Minibinder design against a phospholipid N-methyltransferase

The binder covers a surface of the Crocinitomicaceae bacterium phospholipid N-methyltransferase made up of its N-terminal helical region, a helix bearing aromatic side chains, and several neighbouring loops rich in proline and other nonpolar residues. All structures and binding effects described here are computed predictions, not measurements.

Target sequence: MSKSNFINELVKNENQIGAIAPSSKYLAQKMLAKIDFSTDLNIVELGPGTGVFTSKLLKRMSPNSKLLSLELNPYFASKIRKSVQDSRFQIRCDSAENINTVLKQTQFLKVDYIISSLPLAVLPTRLKLRIINECKLALGTEGGFIQFQYSLNAKDLLYKKFSSVDITFTPLNLPPAFVYHCSF

Starting binder, 94 residues: DDDDDDEDEKKAILLQAMLHLLDFLIGLVDLAQSPATKALVIAIAGAIRAIYEKYFPDNFDISKIYPGLGDDDDDDGFNINSIVDKILAKVNSQ

Predicted structure:
């Protein structure tokens, strides 16, 4: 298959493009495993993309829980805003580095969990450090930061930034993934 | 129905997919010890570059899709071709 044909197949078929995004039920299970959905939760999602984890979170959350998503890509933010009709859900087209400003604007008083789908390995170092520091401020001392990566490249950074980091692995995702559960 | 809006949406989807694939390749390069694994990294990186160059051929401003990833202070800042070059250099040096 020539390079032109490969590119044309990618562009023609949104399902093929979606297969690159993390969507395995096993990854979602690992990401959400330590969240106690029996309580009312305030959750922030970073980089929801096509909204795969967004929908799984809303299905599990209690009626008084709230979900706030920050999506930097305006096309994804717009599509999720139109397709998700749930009074517990808000989305802002903004950088994850601005999480604390967005929390004030949306009157989130406490953040219990931050769920991140950000591709940390490709982000500029200054940006990823600022995002992690702002997430720590938002979580305070009792919240959890949950991140998946396809490698252990983020391990040293997350161990430096959080007191407790639990890494699990799921081979039942394409590609296989590591899930970091970070807390104070 | 505006063809420009549809094409911009497709470019945004492609760019996000390439970012996740690059995230995967950066990790895979660290583990690539066999000729077969190295060949796989090279093939995927080449495909990412070919797609990127077809749909983003000039001085594409990434801030049109990802505001805030543009770089005022770093000439070697965020750029997909730069990341691909680093991956290829690393896999070829192993």
């Amino acid at each position: 298959m020539s390079k032109s044909n490969f590119i044309n197949e990618l562009v023609k078929n949104e399902n093929q493009i979606g297969a690159i995004a993390p969507s395995s039920k096993y990854l979602a299970q690992k990401m959400l495993a330590k969240i106690d959905f029996s309580t009312d939760l305030n959750i922030v999602e970073l980089g929801p993309g096509t909204g795969v984890f967004t929908s799984k979170l809303l299905k599990r959350m209690s009626p008084n829980s709230k979900l706030l998503s920050l999506e930097l890509n305006p096309y994804f933010a717009s599509k999720i805003r139109k397709s998700v009709q749930d009074s517990r859900f808000q989305i802002r087209c903004d950088s994850a580095e601005n999480i604390n400003t967005v929390l004030k604007q949306t009157q989130f008083l406490k953040v219990d969990y931050i769920i991140s789908s950000l591709p940390l390995a490709v982000l500029p170092t200054r940006l990823k450090l600022r995002i992690i520091n702002e997430c720590k401020l938002a979580l305070g001392t009792e919240g959890g930061f949950i991140q998946f990566q396809y490698s252990l490249n983020a391990k040293d950074l997350l161990y430096k930034k959080f007191s407790s980091v639990d890494i699990t692995f799921t081979p039942l995702n394409l590609p296989p993934a590591f899930v970091y559960h970070c807390s104070f | 129905d505006d063809d420009d809006d549809d094409e911009d949406e497709k470019k945004a989807i492609l760019l996000q997919a390439m970012l996740h694939l690059l995230d995967f390749l950066i990790g895979l390069v660290d583990l690539a010890q066999s000729p077969a694994t190295k060949a796989l990294v090279i093939a995927i990186a080449g495909a990412i570059r070919a797609i990127y160059e077809k749909y983003f051929p000039d001085n594409f401003d990434i801030s049109k899709i990802y505001p805030g990833l543009g770089d005022d202070d770093d000439d070697d800042g965020f750029n997909i071709n730069s990341i691909v070059d680093k991956i290829l250099a690393k896999v070829n040096s192993q």

At the start, the binder's first helix runs from target Y75 and F76 toward target P119, V122 and Y150. Its second helix lies against the target's N-terminal region, and a long loop passes target L72 and P124. Each variant is made from, and compared with, the working design, meaning the best so far. Residues belong to the binder unless assigned to the target.

1. D8S+L19E+D23H+A50V ranks far worse. The model cannot place this variant reliably, so its contacts are unknown. L19E puts a charge near nonpolar target P119 and V122, and D23H replaces a hydrogen-bond partner of the target A121 backbone. Either could be costly, but neither is tested alone.

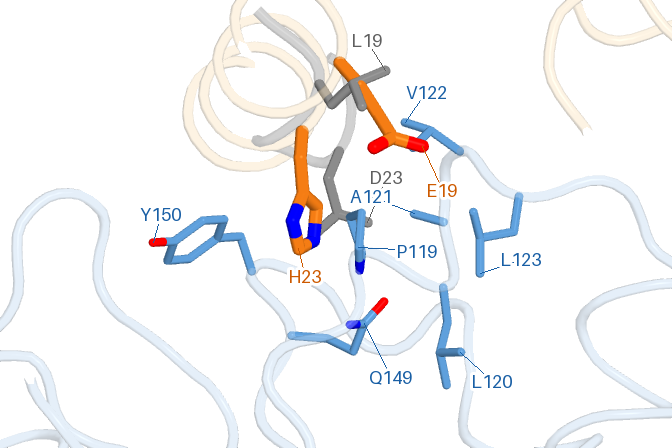
D23H and L19E near target P119, A121 and V122, with old side chains in gray, new ones in orange and target residues in blue. Here and below, any dashes link polar atoms that lie close in one sampled model; the discussion ignores those that don't recur across predictions.

2. L19A+D23W+A47Y+Y55M is predicted to impair binding. The binding mode is again uncertain. A bulky indole replaces D23 beside target P119 and A121, while the second helix changes where it met target F6, I7 and V11. Crowding is possible, but there is no dependable structure to show it.

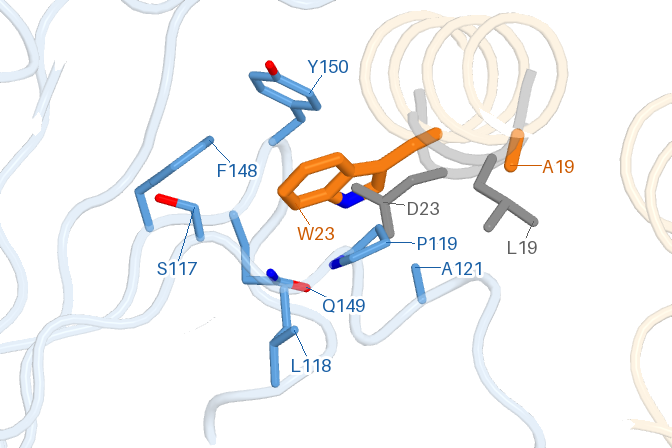
D23W and L19A with target P119, A121 and Y150.

3. I51L+Y55V+Y66R leaves predicted affinity about the same. The binder shifts: L51 keeps target F6 and L10 but loses I7, the smaller V55 only grazes the target, and R66 keeps target L72 but loses N73. New loop contacts with target L123 and P124 may compensate. The starting design stays in place.

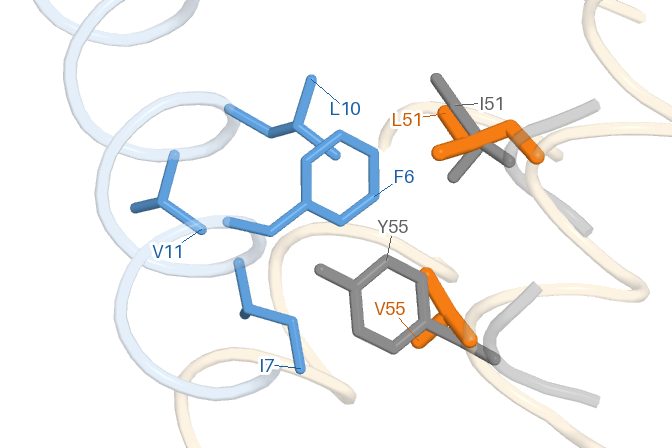
I51L and Y55V with target F6, I7, L10 and V11.

4. L19M is a predicted gain. In the first helix, leucine only brushed target P119 and V122, whereas methionine rests against both. Its longer, flexible side chain probably reaches this nonpolar patch more easily. Nearby, H20 gains target F148 and D23 settles against target A121. This becomes the working design.

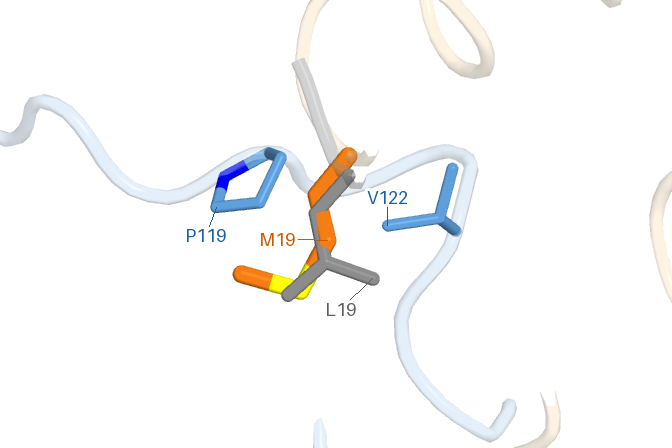
L19M beside target P119 and V122.

5. With H20Y, predicted affinity increases. Histidine already lay against target P119, F148 and Y150. Tyrosine keeps these contacts, adds target P22 and forms a hydrogen bond to the target S117 backbone. A larger ring with a polar tip seems to suit this site of prolines and aromatics. Y20 is carried forward.

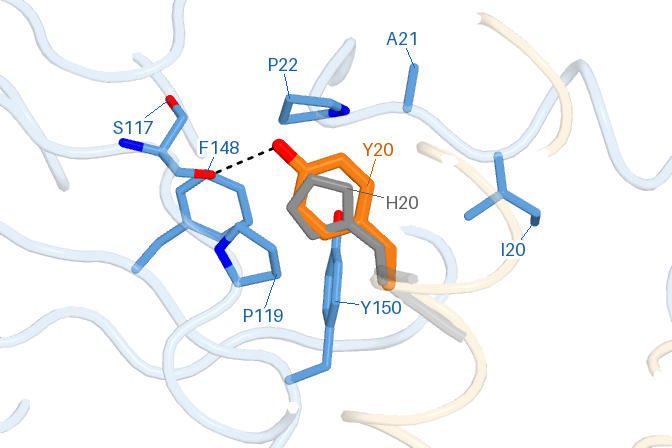
H20Y among target P22, S117, P119, F148 and Y150.

6. I13A+L22Y+D23E+L69Y ranks worse. Y22 reaches target A121 and V122, but A13 loses target G18 and Y69 loses its hold on target P124. The longer E23 trades aspartate's hydrogen-bond pattern at target Y150 and S151 for one extending to target L120, A121 and Q149. These additions evidently do not rescue the combination.

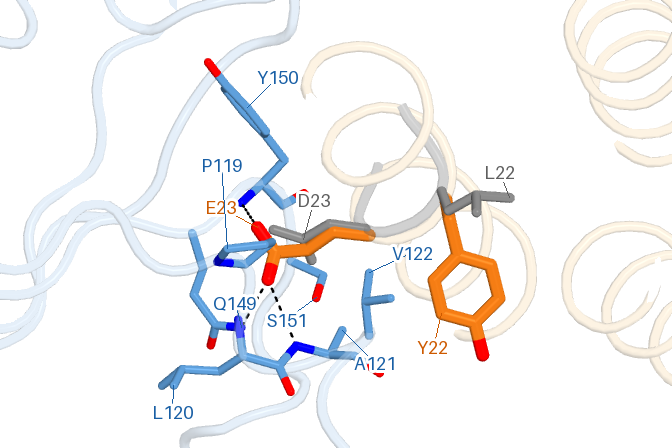
D23E and L22Y with target A121, V122, Q149, Y150 and S151.

7. For I13's helix neighbours L21T+D23Y+F24W, the result is a large predicted loss. T21 gives up most of leucine's nonpolar contact with target I17 and I20. Y23 reaches target F148 and Q149 but drops the hydrogen bonds to target Y150 and S151, while W24 adds target Y150 to its contact with P175. The binder shifts and M19 leaves target P119, suggesting that the larger rings displace the helix.

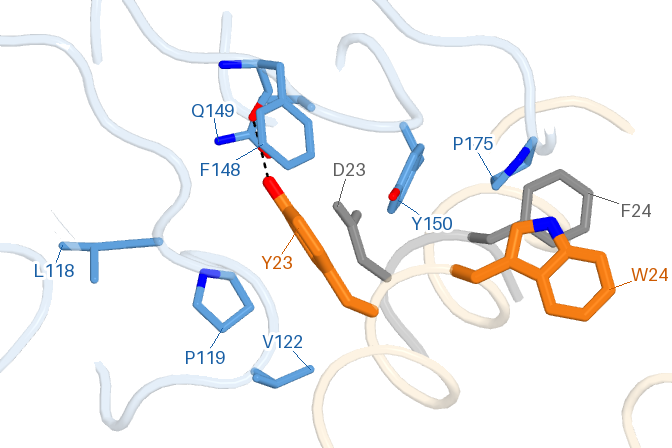
D23Y and F24W with target F148, Q149, Y150 and P175.

8. A17I+M19H+I51L+L69Y is expected to hurt binding. The new isoleucine at 17 meets target I17 and I20, and the more polar H19 still touches target P119 and V122. However, the binder moves, L51 loses target E14 and I17, and Y69 again fails to hold target P124. The loss of packing in several places may explain the result.

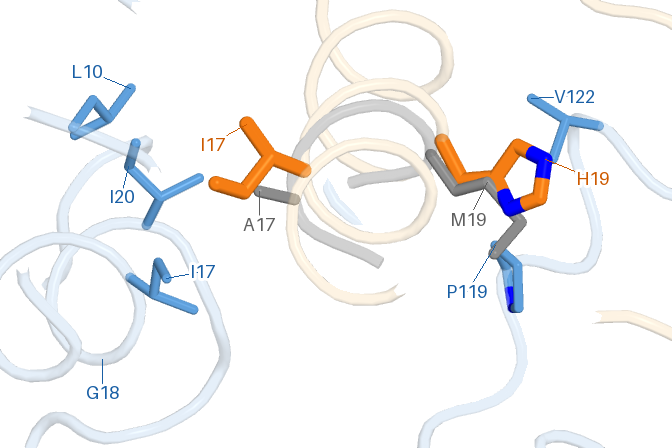
A17I and M19H with target I17, I20, P119 and V122.

9. A12G+A47K+I65L ranks better. In the loop, L65 lies against the ring of target Y75, where isoleucine had only skimmed target L72, N73 and P74. G12 and K47 have less contact with target F76 and V11, respectively, than the alanines did. The leucine contact is a plausible cause, though it is not isolated. All three replacements enter the working design.

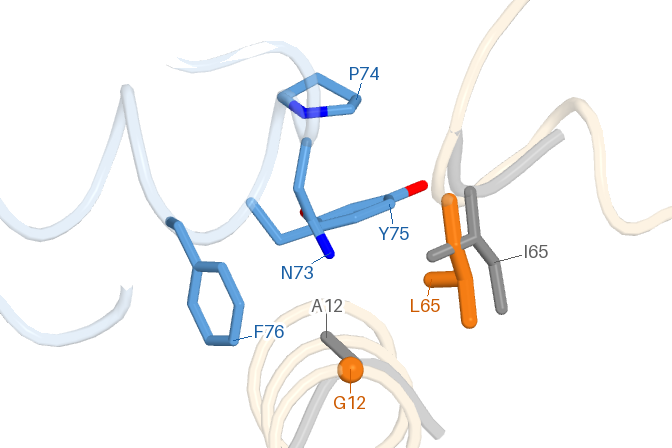
I65L and A12G near target N73, Y75 and F76.

10. A17G makes no appreciable difference to predicted binding. Removing the methyl group loosens contact with target I17 and I20, while Y55 gains a hydrogen bond to target E14. The two effects may cancel, or the methyl may matter little. The working design keeps A17.

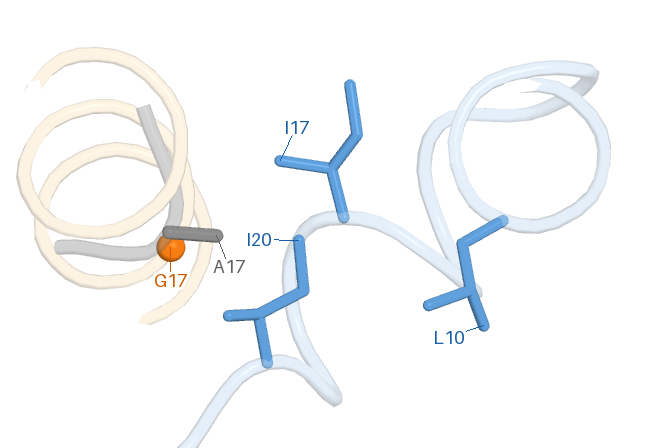
A17G beside target L10, I17 and I20.

11. D8L+I13E+Q16L+A17G is predicted to improve binding. L8 gives up a hydrogen bond to target Y75 but stays against its ring, and L16 replaces a polar amide beside target F76. E13 keeps target T50 and F76 while losing I17. A17G was neutral alone and already brought the bond from Y55 to target E14, so the better match of leucines to aromatic rings is a likelier explanation. All four are kept.

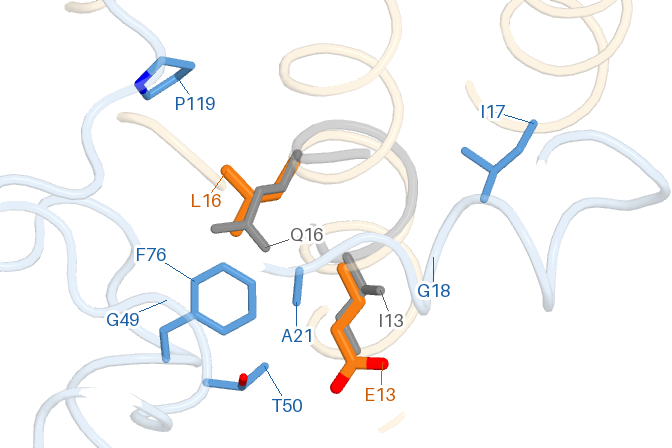
I13E and Q16L with target I17, T50 and F76.

12. Predicted affinity decreases with L8A+M18F+F78Y. F18 gains firmer contact with target I17, and Y78 in the loop adds a hydrogen bond to the target V122 backbone. A8 still touches target Y75 but offers less surface, and L65 loses that ring. Together with lost contacts to target V11, this may outweigh the additions.

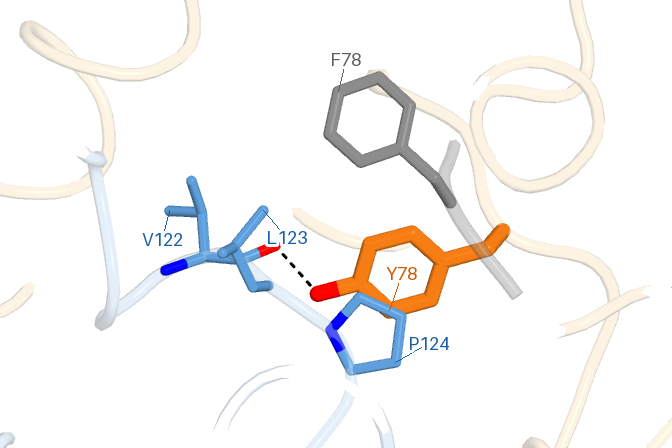
F78Y beside target V122, L123 and P124.

13. E9D+E13F+I51Y ranks about level with the working design. D9 preserves the salt bridge to target K79, and F13 exchanges target F76 for G18. In the second helix, Y51 adds hydrogen bonds to the backbone of target V11 and K12, with no net predicted benefit for the combination. None is carried forward.

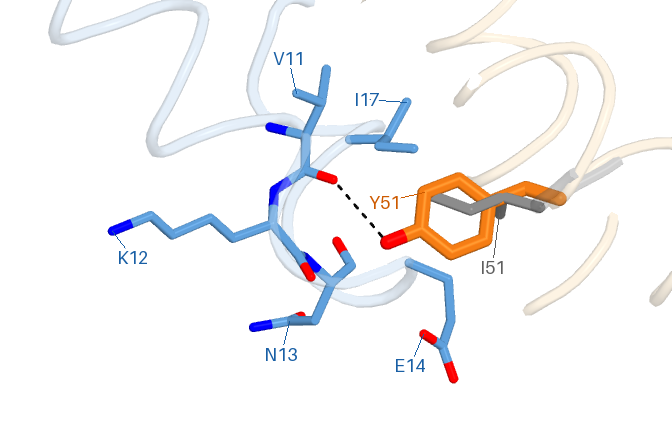
I51Y with target V11, K12, N13, E14 and I17.

14. L8K+I44T+Y66H gives a predicted loss. K8 forms a hydrogen bond to target Y75, and H66 forms others to target S95 and E97. The smaller T44 keeps target I7 but loses V11, as does L21. The new polar contacts may not repay the cost of shedding water and giving up nonpolar packing.

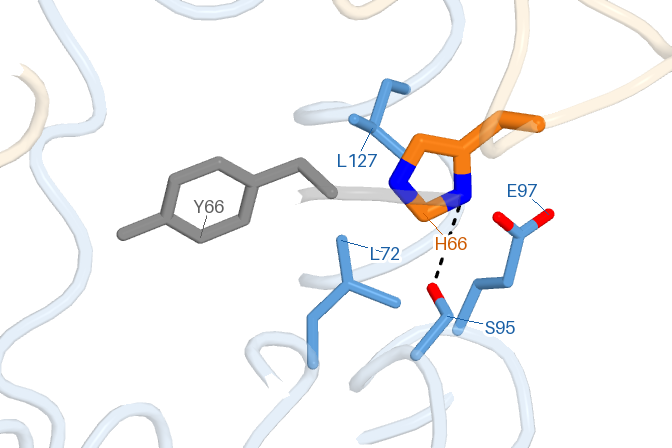
Y66H with target L72, S95, E97 and L127, with the old binder laid onto the new pose.

15. E9R+L14I+D74E is expected to help binding. R9 gives up the salt bridge to target K79 and sits near that like charge, but its long side chain now lies against target Y75 and F76. I14 keeps target I17 while losing E14. In the loop, E74 forms a salt bridge with target R126, and K54 in the second helix gains one with target E14. These additions may outweigh the repulsion, and the variant becomes the working design.

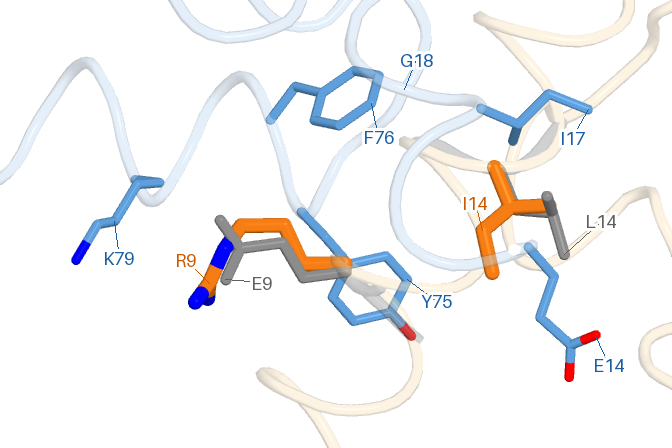
E9R and L14I with target E14, I17, Y75, F76 and K79.

16. L22I+I26L+P67E ranks much worse. I22 makes closer contact with target V122, and position 26 remains marginal. E67 loses most of proline's contact with target L72 and P74, while R9 leaves target F76 and K79. Removing proline may loosen the loop, although the contacts do not clearly account for so large a drop.

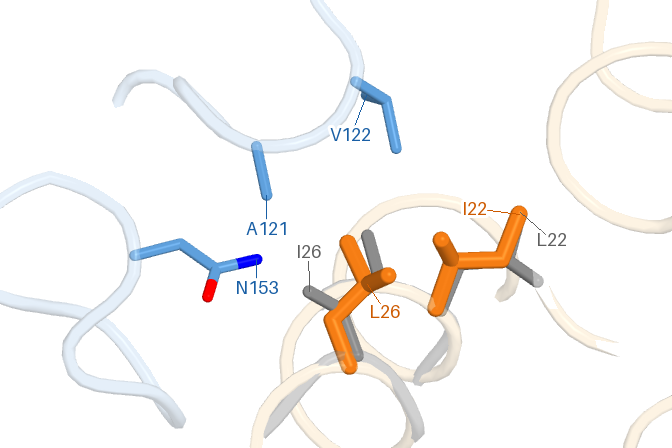
I26L and L22I near target A121, V122 and N153.

17. L65V+D72E+F78W is predicted to weaken binding. The shorter V65 loses target Y75 and the backbone hydrogen bond to target N73. E72 keeps its charge but not the salt bridge to target R130. W78 gains target P124 and a hydrogen bond to the target V122 backbone, apparently too little to offset these losses.

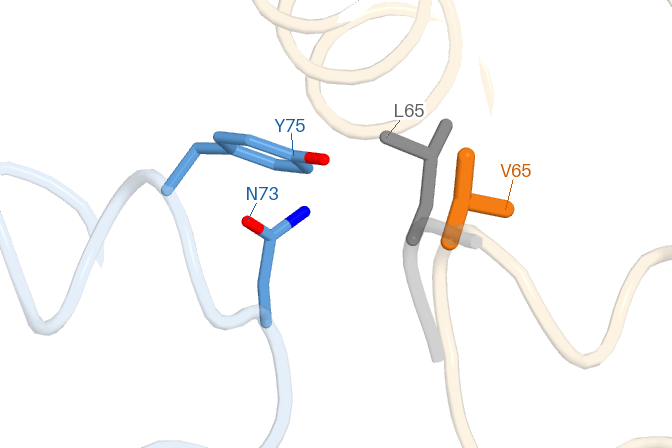
L65V beside target N73 and Y75.

18. With L8F+M18R+L22M, the design ranks worse. F8 stays against target Y75, R18 only grazes target E14, and M22 gains contact with target V122. These local changes explain little. The cost may lie elsewhere, since L65 loses its hydrogen bond to target N73 and P67 leaves target P74.

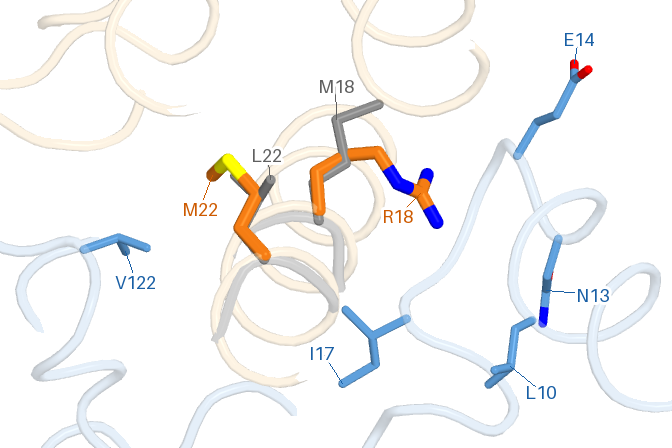
M18R and L22M with target E14, I17 and V122.

The best design overall is variant 15, which ranks far better than the start and has a confidently predicted interface. It carries D8L+E9R+A12G+I13E+L14I+Q16L+A17G+L19M+H20Y+A47K+I65L+D74E.

Final sequence: DDDDDDELRKKGEILLGMMYLLDFLIGLVDLAQSPATKALVIAIAGKIRAIYEKYFPDNFDISKLYPGLGDDDEDDGFNINSIVDKILAKVNSQ

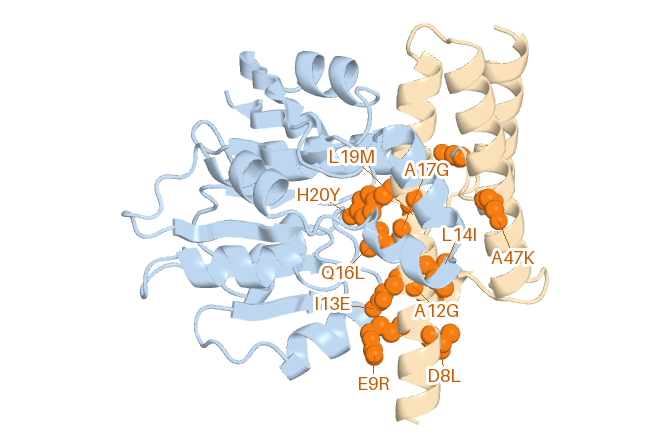
The final complex, with the target in pale blue, the binder in pale orange and side chains that differ from the start as orange spheres.

The predictions favor a first helix with a flexible nonpolar side chain at 19, against target P119 and V122, and a tyrosine at 20 that lies among target P22, F148 and Y150 and bonds to the S117 backbone. Only M19 and Y20 show gains as single replacements. Beside them, the favored design keeps a short hydrogen-bonding aspartate at 23 for target Y150 and S151, with nonpolar L21 and F24 against target I20 and P175.

Evidence from combined replacements favors covering target Y75 and F76 with leucines at 8, 16 and 65 and arginine at 9. At the edges, the best model pairs K54 with target E14, D72 with target R130 and E74 with target R126, while P67 rests against target L72 and P74.

The predictions argue against replacing D23, introducing polar residues at 19, putting tyrosine at 69, shortening L65 or removing P67, although each was tried only alongside other replacements. They also give little reason to add bulk or hydrogen bonds at the expense of existing nonpolar packing.